The target is a DinB family protein from Bacteroidota. Its site combines helical surfaces, bearing aromatic and charged side chains, with an adjoining stretch of loop. The binder is a 122-residue nanobody, numbered sequentially along its chain and not by an antibody scheme.

Target sequence: MESAQQLAFRFREVTLNGTWIANTNYKLALSTVTFEQATTKIGSLNSIALLTYHLHYYMAGVTEAMRTGQLTIKDSLSFGMSPLASDQEWQQLKENFLSDSEQFADEVESLTEQQLQEIFIDARYGTYRRNIESMIEHAYYHLGQVVLLSKLIKERAEESIVG

Starting nanobody: QVQLQESGGGLVQAGGSLRLSCAVSGSSVDDYVMGWYRQAPGKQREFVASIVNPLMILYRDSVKGRFTISRDNAKNTVYLQMNSLKPEDTAVYYCNALVNSDSSGSGAKDYWGQGTQVTVSS

Computed backbone of the complex, before any changes:
């Protein structure tokens, strides 16, 4: 079983500073995404900005629950991103996501082994360990979507310039 | 049926401060992404600030550092503290409550208050 420090390291790996598993991380993937690209919707697919907001919502909610003992996550809010009007607002969303990723990792790192085995809020949600592992998995799932969308959007833009 | 009532608008000199309130009734404030929008005469309604939880707060760039959104669940109220006001902040300010659970992008549902006038004189 992984320690709290190892779990925090894995979360930082996917969101902030690692490349072993995916050849990238969220910080790196988002660093090359412009405001126009981040808000582009292809058909019914969620935009890169909306996917980032969505992951952030659950991560922030679990961070709050670890701090307060209260889970306030509601699926009805998970895609409730306010409209972005500028690159500066896209940068704000990115900065908040990355800062809160570090806060999540810090909270995880501070957990004892006993706390990791405890029930997270309610028995329905399993243990702290299970919820932290799920967040790492959730981050990789959405990172894959972001990388794919970024590549698709950039290739469509290159084809338009060439034609 | 959720209802939103704004208050706290008025006339203020440039550099001054105002605090707007949005009382939520018929539902809980924590069931929504709560936000403030504004509309100046002849312009489109624009986003000002939003809050869904203490870690997820977003500001329009032109107000970041001057305005602060906050939420009081016990009073079922959202606030907008507006400092260092400028004439270009003159607008009707609207409270907004938003839900969106659909990953396919089907329409979000939102609800609006009637607005409160803020006028900043030079």
């Amino acid at each position: 079983m992984e320690s709290a420090q190892q779990l925090a390291f894995r979360f930082r790996e996917v969101t902030l500073n690692g490349t072993w598993i995916a050849n990238t991380n969220y910080k790196l993937a988002l660093s090359t995404v412009t405001f126009e690209q981040a808000t582009t919707k292809i058909g019914s697919l969620n935009s890169i900005a909306l996917l980032t907001y969505h992951l952030h919502y659950y991560m922030a909610g679990v961070t709050e629950a670890m701090r307060t003992g209260q889970l306030t996550i509601k699926d009805s809010l998970s895609f409730g991103m306010s409209p972005l009007a500028s690159d500066q607002e896209w940068q704000q969303l990115k900065e908040n996501f990355l800062s809160d990723s570090e806060q999540f990792a810090d909270e995880v790192e501070s957990l004892t082994e006993q706390q990791l085995q405890e029930i997270f809020i309610d028995a329905r949600y399993g243990t702290y360990r299970r919820n932290i592992e799920s967040m790492i998995e959730h981050a990789y799932y959405h990172l894959g979507q972001v990388v794919l969308l970024s590549k698709l959007i950039k290739e469509r833009a290159e084809e338009s310039i060439v034609g | 049926q959720v209802q939103l009532q704004e208050s706290g608008g008025g006339l203020v000199q440039a550099g001054g401060s105002l605090r707007l309130s949005c009382a939520v009734s018929g539902s809980s404030v924590d069931d929504y992404v709560m936000g403030w929008y504004r509309q100046a005469p002849g312009k489109q309604r624009e986003f000002v600030a939003s809050i869904v939880n203490p870690l997820m707060i977003l500001y329009r760039d032109s107000v970041k550092g001057r305005f602060t959104i906050s939420r009081d669940n016990a009073k079922n109220t959202v606030y907008l503290q507006m400092n260092s006001l400028k004439p270009e902040d003159t607008a009707v300010y609207y409270c907004n409550a938003l839900v969106n659970s659909d990953s396919s992008g089907s329409g979000a549902k939102d609800y609006w208050g009637q607005g409160t006038q803020v006028t900043v004189s030079s």

At the start, the binder's CDR2 lies against the target's helices around Tyr53 and Tyr57. CDR1 reaches the target's Lys74, CDR3 meets its Ser76 and Phe79, and framework residues extend the contact to its Gln88 and Gln92. All structures and binding outcomes here are computational estimates, and none has been measured. Each round edits the reference, meaning the best design so far, and is compared with it.

## Round 1: Positions 54 and 101

P54E in CDR2, together with S101D in CDR3, scores below the reference. The binder's Pro54 packs on the target's Glu64, whereas glutamate finds no steady partner. Asp101 rests on the target's Ser76 just as serine does. The contacts therefore point to position 54, where an acid replaces a rigid ring beside another acid.

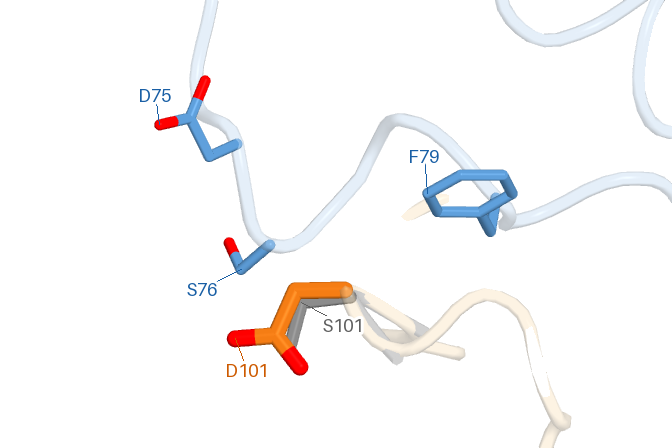
S101D near the target's Asp75, Ser76 and Phe79, with the old side chain gray, the new one orange and target residues blue. In every panel, a dashed line is a polar contact in that particular model; only those that persist from model to model count as bonds in the text.

## Round 2: Positions 33 and 50

With V33Q in CDR1 and S50N in CDR2, the design scores below the reference. Val33 packs on the target's Gly80, while glutamine hydrogen-bonds to that residue's backbone and to the target's Tyr53 and Ser82. Asn50 preserves the bond to Ser82. Elsewhere some packing is gained, but the binder's Asp61 and Asn100 lose backbone hydrogen bonds. The new polar contacts may not repay these losses and the cost of shedding water.

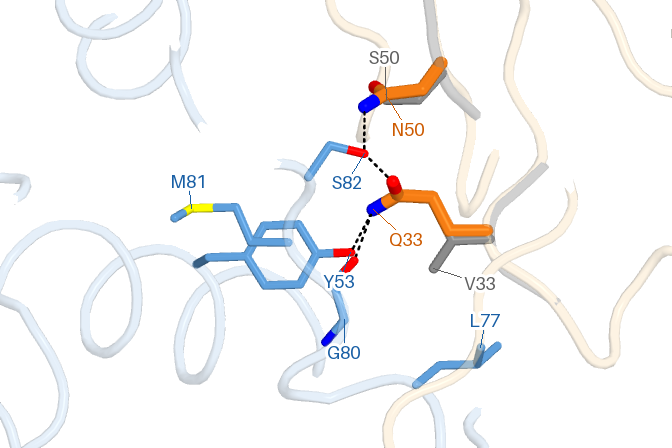
V33Q and S50N with the target's Tyr53, Leu77, Gly80, Met81 and Ser82.

## Round 3: Positions 52 and 104

V52T in CDR2 and S104G in CDR3 score far below the reference, and no reliable binding mode emerges. Val52 sits against the target's Tyr57 and Leu77, while Ser104 only grazes its Ser44. Threonine has valine's shape but brings a hydroxyl to a nonpolar contact, a plausible penalty. Added loop flexibility from glycine could also contribute.

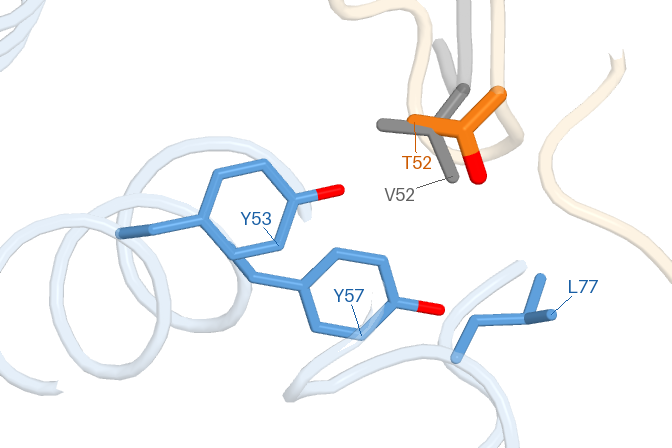
V52T with the target's Tyr53, Tyr57 and Leu77.

## Round 4: Positions 57 and 59

The CDR2 pair I57A and Y59L scores below the reference. The backbones of the binder's Ile57 and Tyr59 hydrogen-bond to the target's Asn96 and Gln92, respectively. Both bonds disappear, as does the packing of the binder's Leu58 on Gln92, and Leu59 merely brushes the target's Glu89. The binder's Arg60 gains contacts, apparently without compensating. Side-chain edits can evidently disturb bonds made by the backbone.

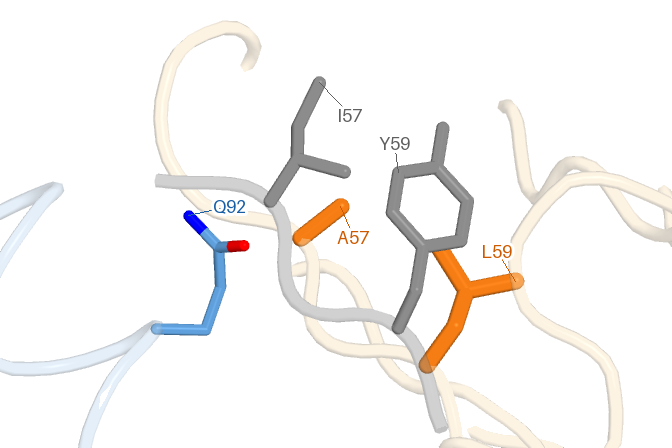
Y59L and I57A with the target's Gln92.

## Round 5: Positions 55 and 103

Combining L55E in CDR2 with S103I in CDR3 gives a design that scores far below the reference and cannot be placed confidently. Leu55 packs on the target's Ala60 and Thr63, near its acidic Glu64 and Asp100, which may repel a glutamate. The binder's Ser103 lies on the target's Phe79 and makes a backbone hydrogen bond to its Asn46, an arrangement that branched isoleucine could upset.

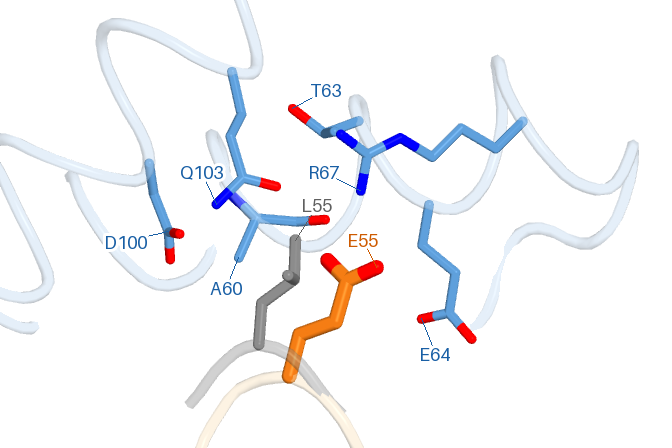
L55E with the target's Ala60, Thr63, Glu64, Arg67, Asp100 and Gln103.

## Round 6: Positions 55 and 98

L55R in CDR2 with L98A in CDR3 scores above the reference, and both edits are carried forward. Like leucine, Arg55 packs on the target's Ala60, but it also forms salt bridges with Glu64 and Asp100 and a hydrogen bond to Gln103, despite the target's nearby Arg67. Ala98 gives up leucine's packing on the target's Gly80, and the binder's Asn100 loses a backbone bond to Phe79. Charge complementarity is the likelier source of the gain, although neither edit is tested alone.

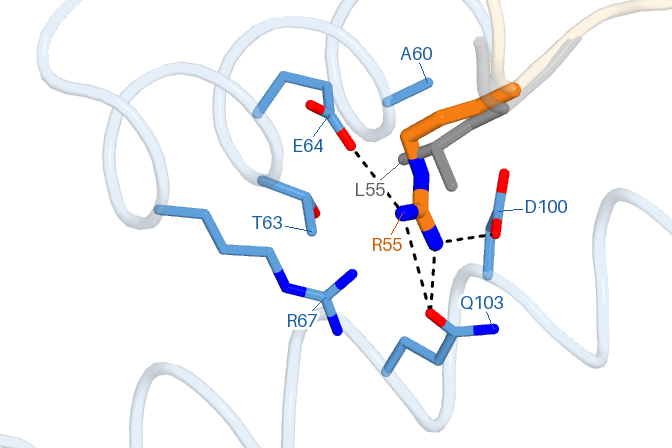
L55R with the target's Ala60, Thr63, Glu64, Arg67, Asp100 and Gln103.

## Round 7: Positions 50 and 59

S50L and Y59W, both in CDR2, yield a design that scores far below the reference, with no dependable pose. Leucine cannot supply the hydrogen bond that Ser50 makes to the target's Ser82. Tryptophan adds bulk where the backbone of Tyr59 bonds to the target's Gln92. Either change could be responsible.

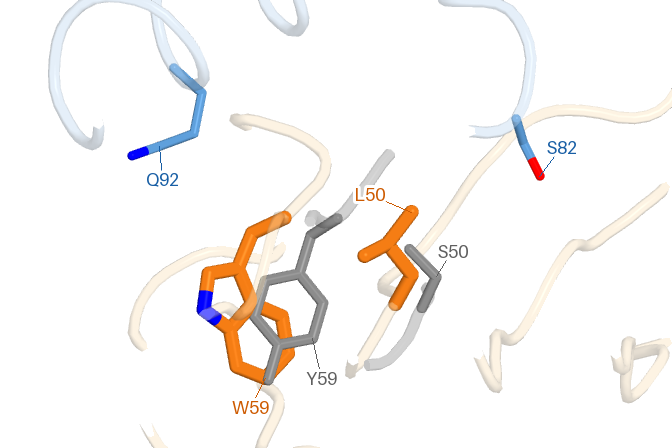
Y59W and S50L with the target's Ser82 and Gln92.

## Round 8: Position 58

L58W, a single edit in CDR2, scores above the reference and replaces it. Leu58 packs on the target's Leu84 and Gln92, while the broader indole spans Gln92, Leu93 and Asn96. The binder's Phe47 and Arg60 gain contacts at the target's Pro83, and Arg60 also reaches Ala85, although the binder's Tyr59 and Lys64 release Gln92. The gain belongs to this edit and probably reflects a better fit between the target's loop and helix.

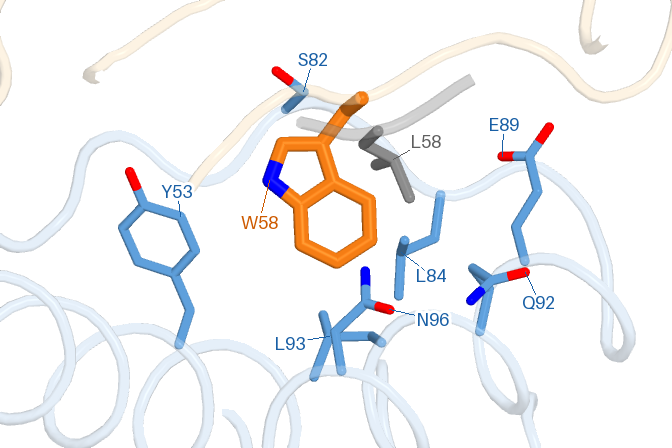
L58W with the target's Tyr53, Ser82, Leu84, Glu89, Gln92, Leu93 and Asn96.

## Round 9: Positions 30 and 32

After the CDR1 edits D30E and Y32Q, the design scores far below the reference and has no convincing placement. Asp30 holds the target's Lys74 through a salt bridge and a backbone hydrogen bond, and glutamate retains the charge with a longer reach. Tyr32 only skims the target's Leu77. These contacts do little to explain so large a fall.

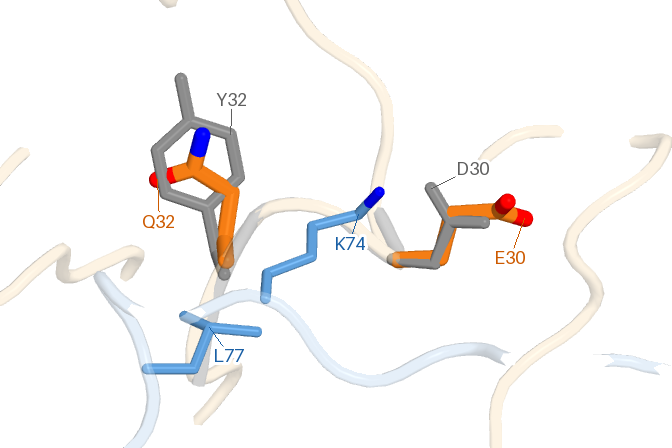
D30E and Y32Q with the target's Lys74 and Leu77.

## Round 10: Positions 32 and 52

Y32W in CDR1 plus V52I in CDR2 scores far below the reference, leaving the pose uncertain. Both edits enlarge a side chain while preserving its character. Isoleucine may crowd the target's Tyr57, on which Val52 packs, and tryptophan may not fit where Tyr32 lightly meets the target's Leu77. Alongside round 3, this suggests that position 52 is sensitive to both size and polarity, though each test includes a second edit.

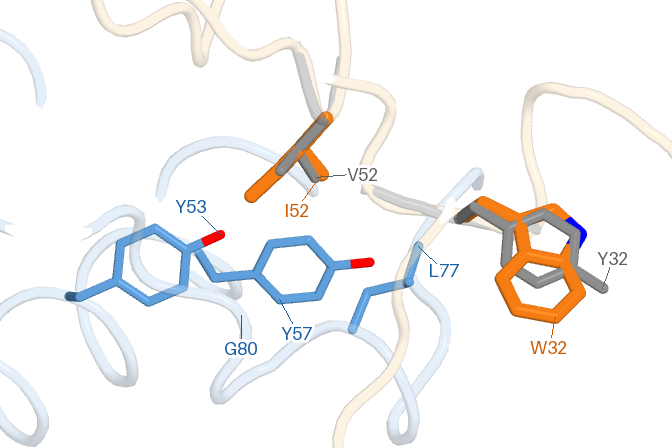
V52I and Y32W, laid onto the earlier design's pose, with the target's Tyr53, Tyr57, Leu77 and Gly80.

## Round 11: Positions 100 and 101

The CDR3 edits N100Y and S101R score about level with the reference, which stays in place. The binder's Asn100 packs on the target's Phe79 and shares a backbone hydrogen bond with its Ser76. Tyrosine loses that bond but covers both Phe79 and Gly80, perhaps an even exchange. Ser101 hardly reaches the target, and arginine makes no lasting contact.

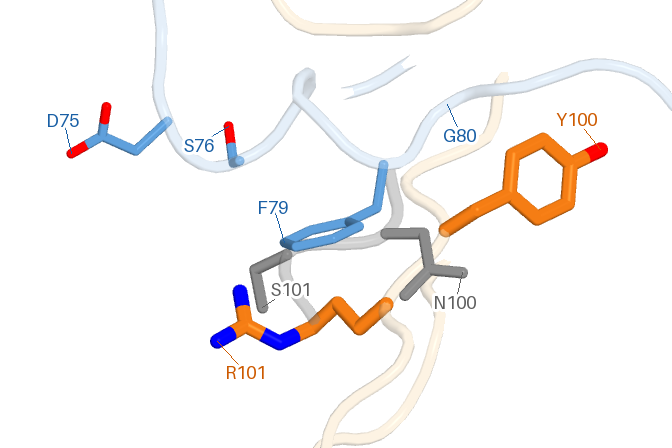
N100Y and S101R with the target's Asp75, Ser76, Phe79 and Gly80.

## Round 12: Positions 32 and 103

Pairing Y32R in CDR1 with S103Y in CDR3 produces a design that scores far below the reference. Old and new side chains alike only graze the target, at Leu77 and Asn46 respectively, and the binder's Trp58 even gains packing. The contacts do not explain the result. Tyr32 or Ser103 may help shape its own loop, since every design altering either has fared poorly.

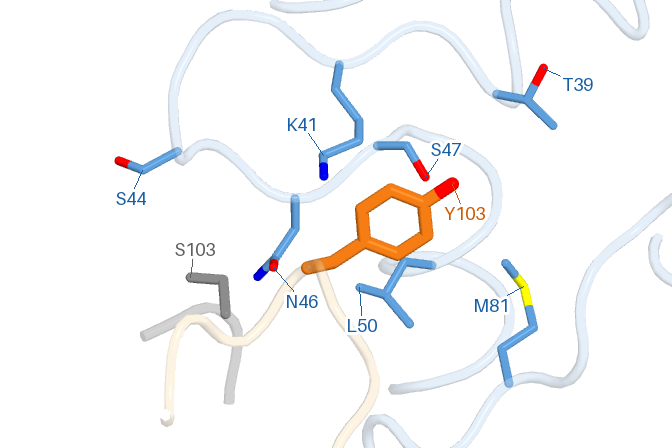
S103Y with the target's Thr39, Lys41, Ser44, Asn46, Ser47, Leu50 and Met81.

## Round 13: Positions 55 and 103

R55F in CDR2 and S103D in CDR3 together score far below the reference, and the complex cannot be modelled with confidence. Phenylalanine cannot reproduce the salt bridge from Arg55 to the target's Asp100 or the hydrogen bond to its Gln103. That loss is a reasonable explanation, but the binder's Ser103, only lightly in contact with the target's Asn46, is again replaced and may share the blame.

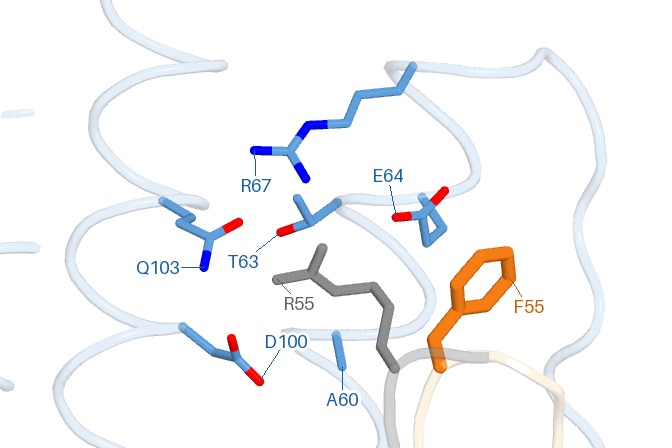
R55F with the target's Ala60, Thr63, Glu64, Arg67, Asp100 and Gln103.

## Round 14: Positions 30 and 101

With D30W in CDR1 and S101D in CDR3, the design scores much the same as the reference and is not retained. Tryptophan loses both of Asp30's bonds to the target's Lys74. Asp101 packs more closely than serine on the target's Ser76, and the binder's Asn100 gains a hydrogen bond to the backbone of Phe79. These changes may cancel, or each may matter little.

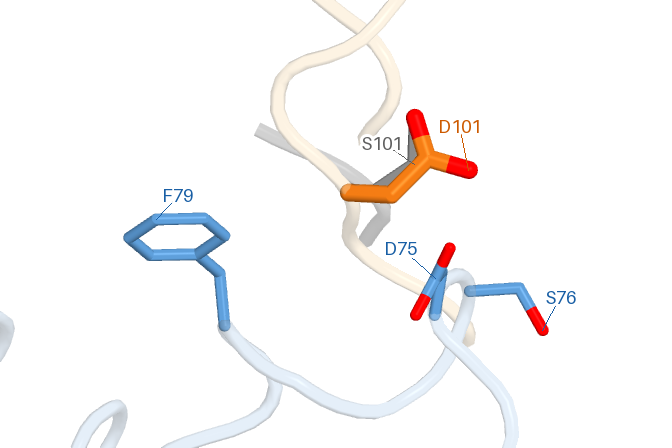
S101D with the target's Asp75, Ser76 and Phe79.

## Round 15: Position 30

D30G alone, in CDR1, scores on a par with the reference, which is kept. The salt bridge and backbone hydrogen bond to the target's Lys74 give way to faint contact with Lys74 and Leu77. Those bonds thus seem to add little predicted affinity, as is common for ion pairs exposed to water. This also makes Y32Q the stronger suspect in round 9.

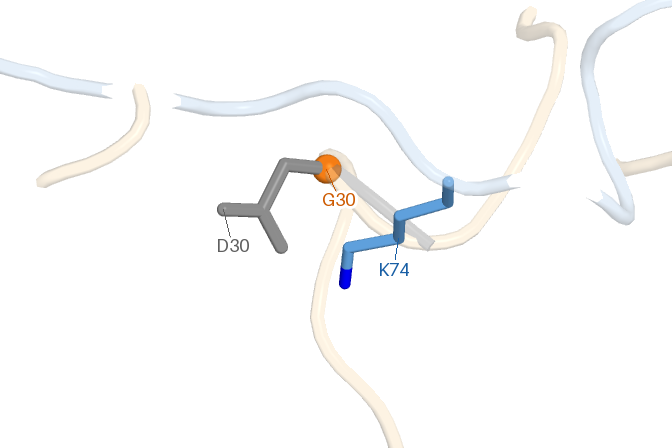
D30G with the target's Lys74.

## Round 16: Positions 58 and 59

W58M and Y59I in CDR2 score above the reference and are both carried forward. Tryptophan lies on the target's Gln92, Leu93 and Asn96, whereas methionine turns toward its Tyr53, Met81, Ser82 and Leu84. A flexible nonpolar chain plausibly fits this largely hydrophobic recess better than a rigid ring. Ile59, like tyrosine, just brushes the target's Glu89. The contacts favor methionine as the cause, but the edits are not separated.

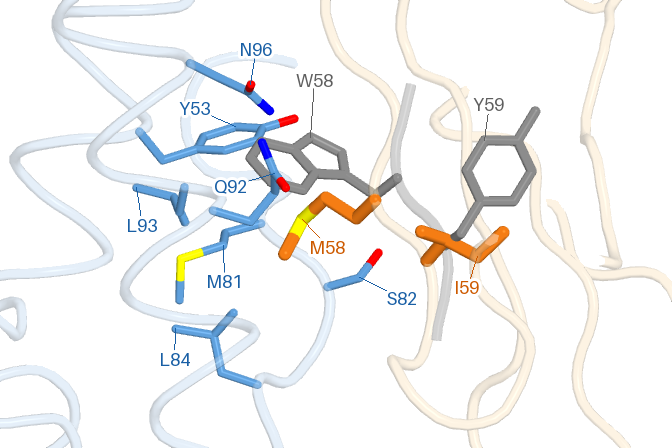
W58M and Y59I with the target's Tyr53, Met81, Ser82, Leu84, Gln92, Leu93 and Asn96.

## Round 17: Positions 55 and 98

R55P in CDR2 with A98F in CDR3 scores far below the reference. Proline still packs on the target's Glu64 but forfeits the salt bridges to Glu64 and Asp100 and the hydrogen bond to Gln103. Phe98 gains packing on the target's Gly80, and the binder's Pro54 settles on Tyr57 and Ala60, while its Met58 loses the target's Met81. The added packing apparently cannot replace arginine's polar network, although bulk at position 98 may carry its own cost.

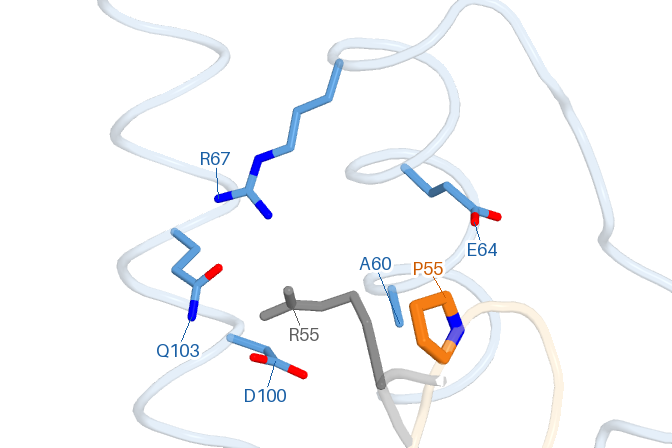
R55P with the target's Ala60, Glu64, Arg67, Asp100 and Gln103.

## The resulting design

The best design is that of round 16, which differs from the start by L55R, L58M, Y59I and L98A. It scores far above the starting nanobody, and its interface is predicted with confidence.

Final nanobody: QVQLQESGGGLVQAGGSLRLSCAVSGSSVDDYVMGWYRQAPGKQREFVASIVNPRMIMIRDSVKGRFTISRDNAKNTVYLQMNSLKPEDTAVYYCNAAVNSDSSGSGAKDYWGQGTQVTVSS

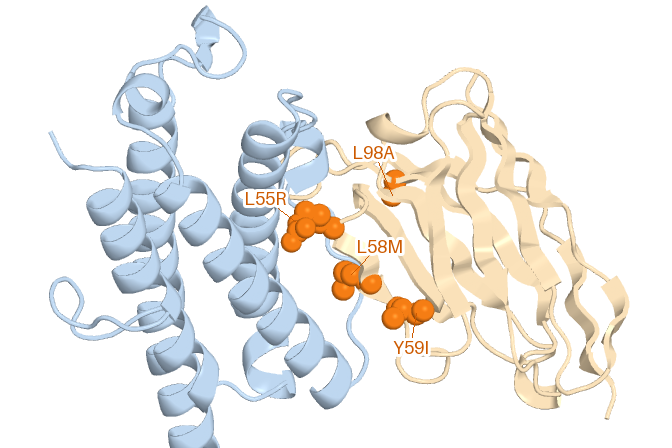
The whole final complex, with the target pale blue, the binder pale orange and side chains that differ from the start shown as orange spheres.

## What the target asks of a binder

The predictions favor an interface centered on CDR2. Binder position 55 suits a long, positive side chain that reaches the target's Glu64, Asp100 and Gln103. Position 58 suits a sizeable nonpolar one: tryptophan improves on leucine, and methionine, paired with Ile59, does better still against the target's Tyr53, Met81 and Leu84. The binder's Val52 and Met56 cover the target's Tyr57, its Ser50 bonds to Ser82, and its Val33 rests on Gly80. Its framework residues Phe47, Arg60, Asp61 and Lys64 continue the contact from the target's Ser82 to Gln92.

Binder positions 30, 100 and 101 appear more tolerant, though editing them brings no predicted gain. The predictions disfavor acids at binder positions 54 and 55, rings in place of Arg55, polarity or extra bulk at 52, and larger side chains at 33 and 50. They also favor leaving the binder's Tyr32 and Ser103 alone, despite their modest contacts. Because these cautions come from paired edits, they are inferences about the individual positions.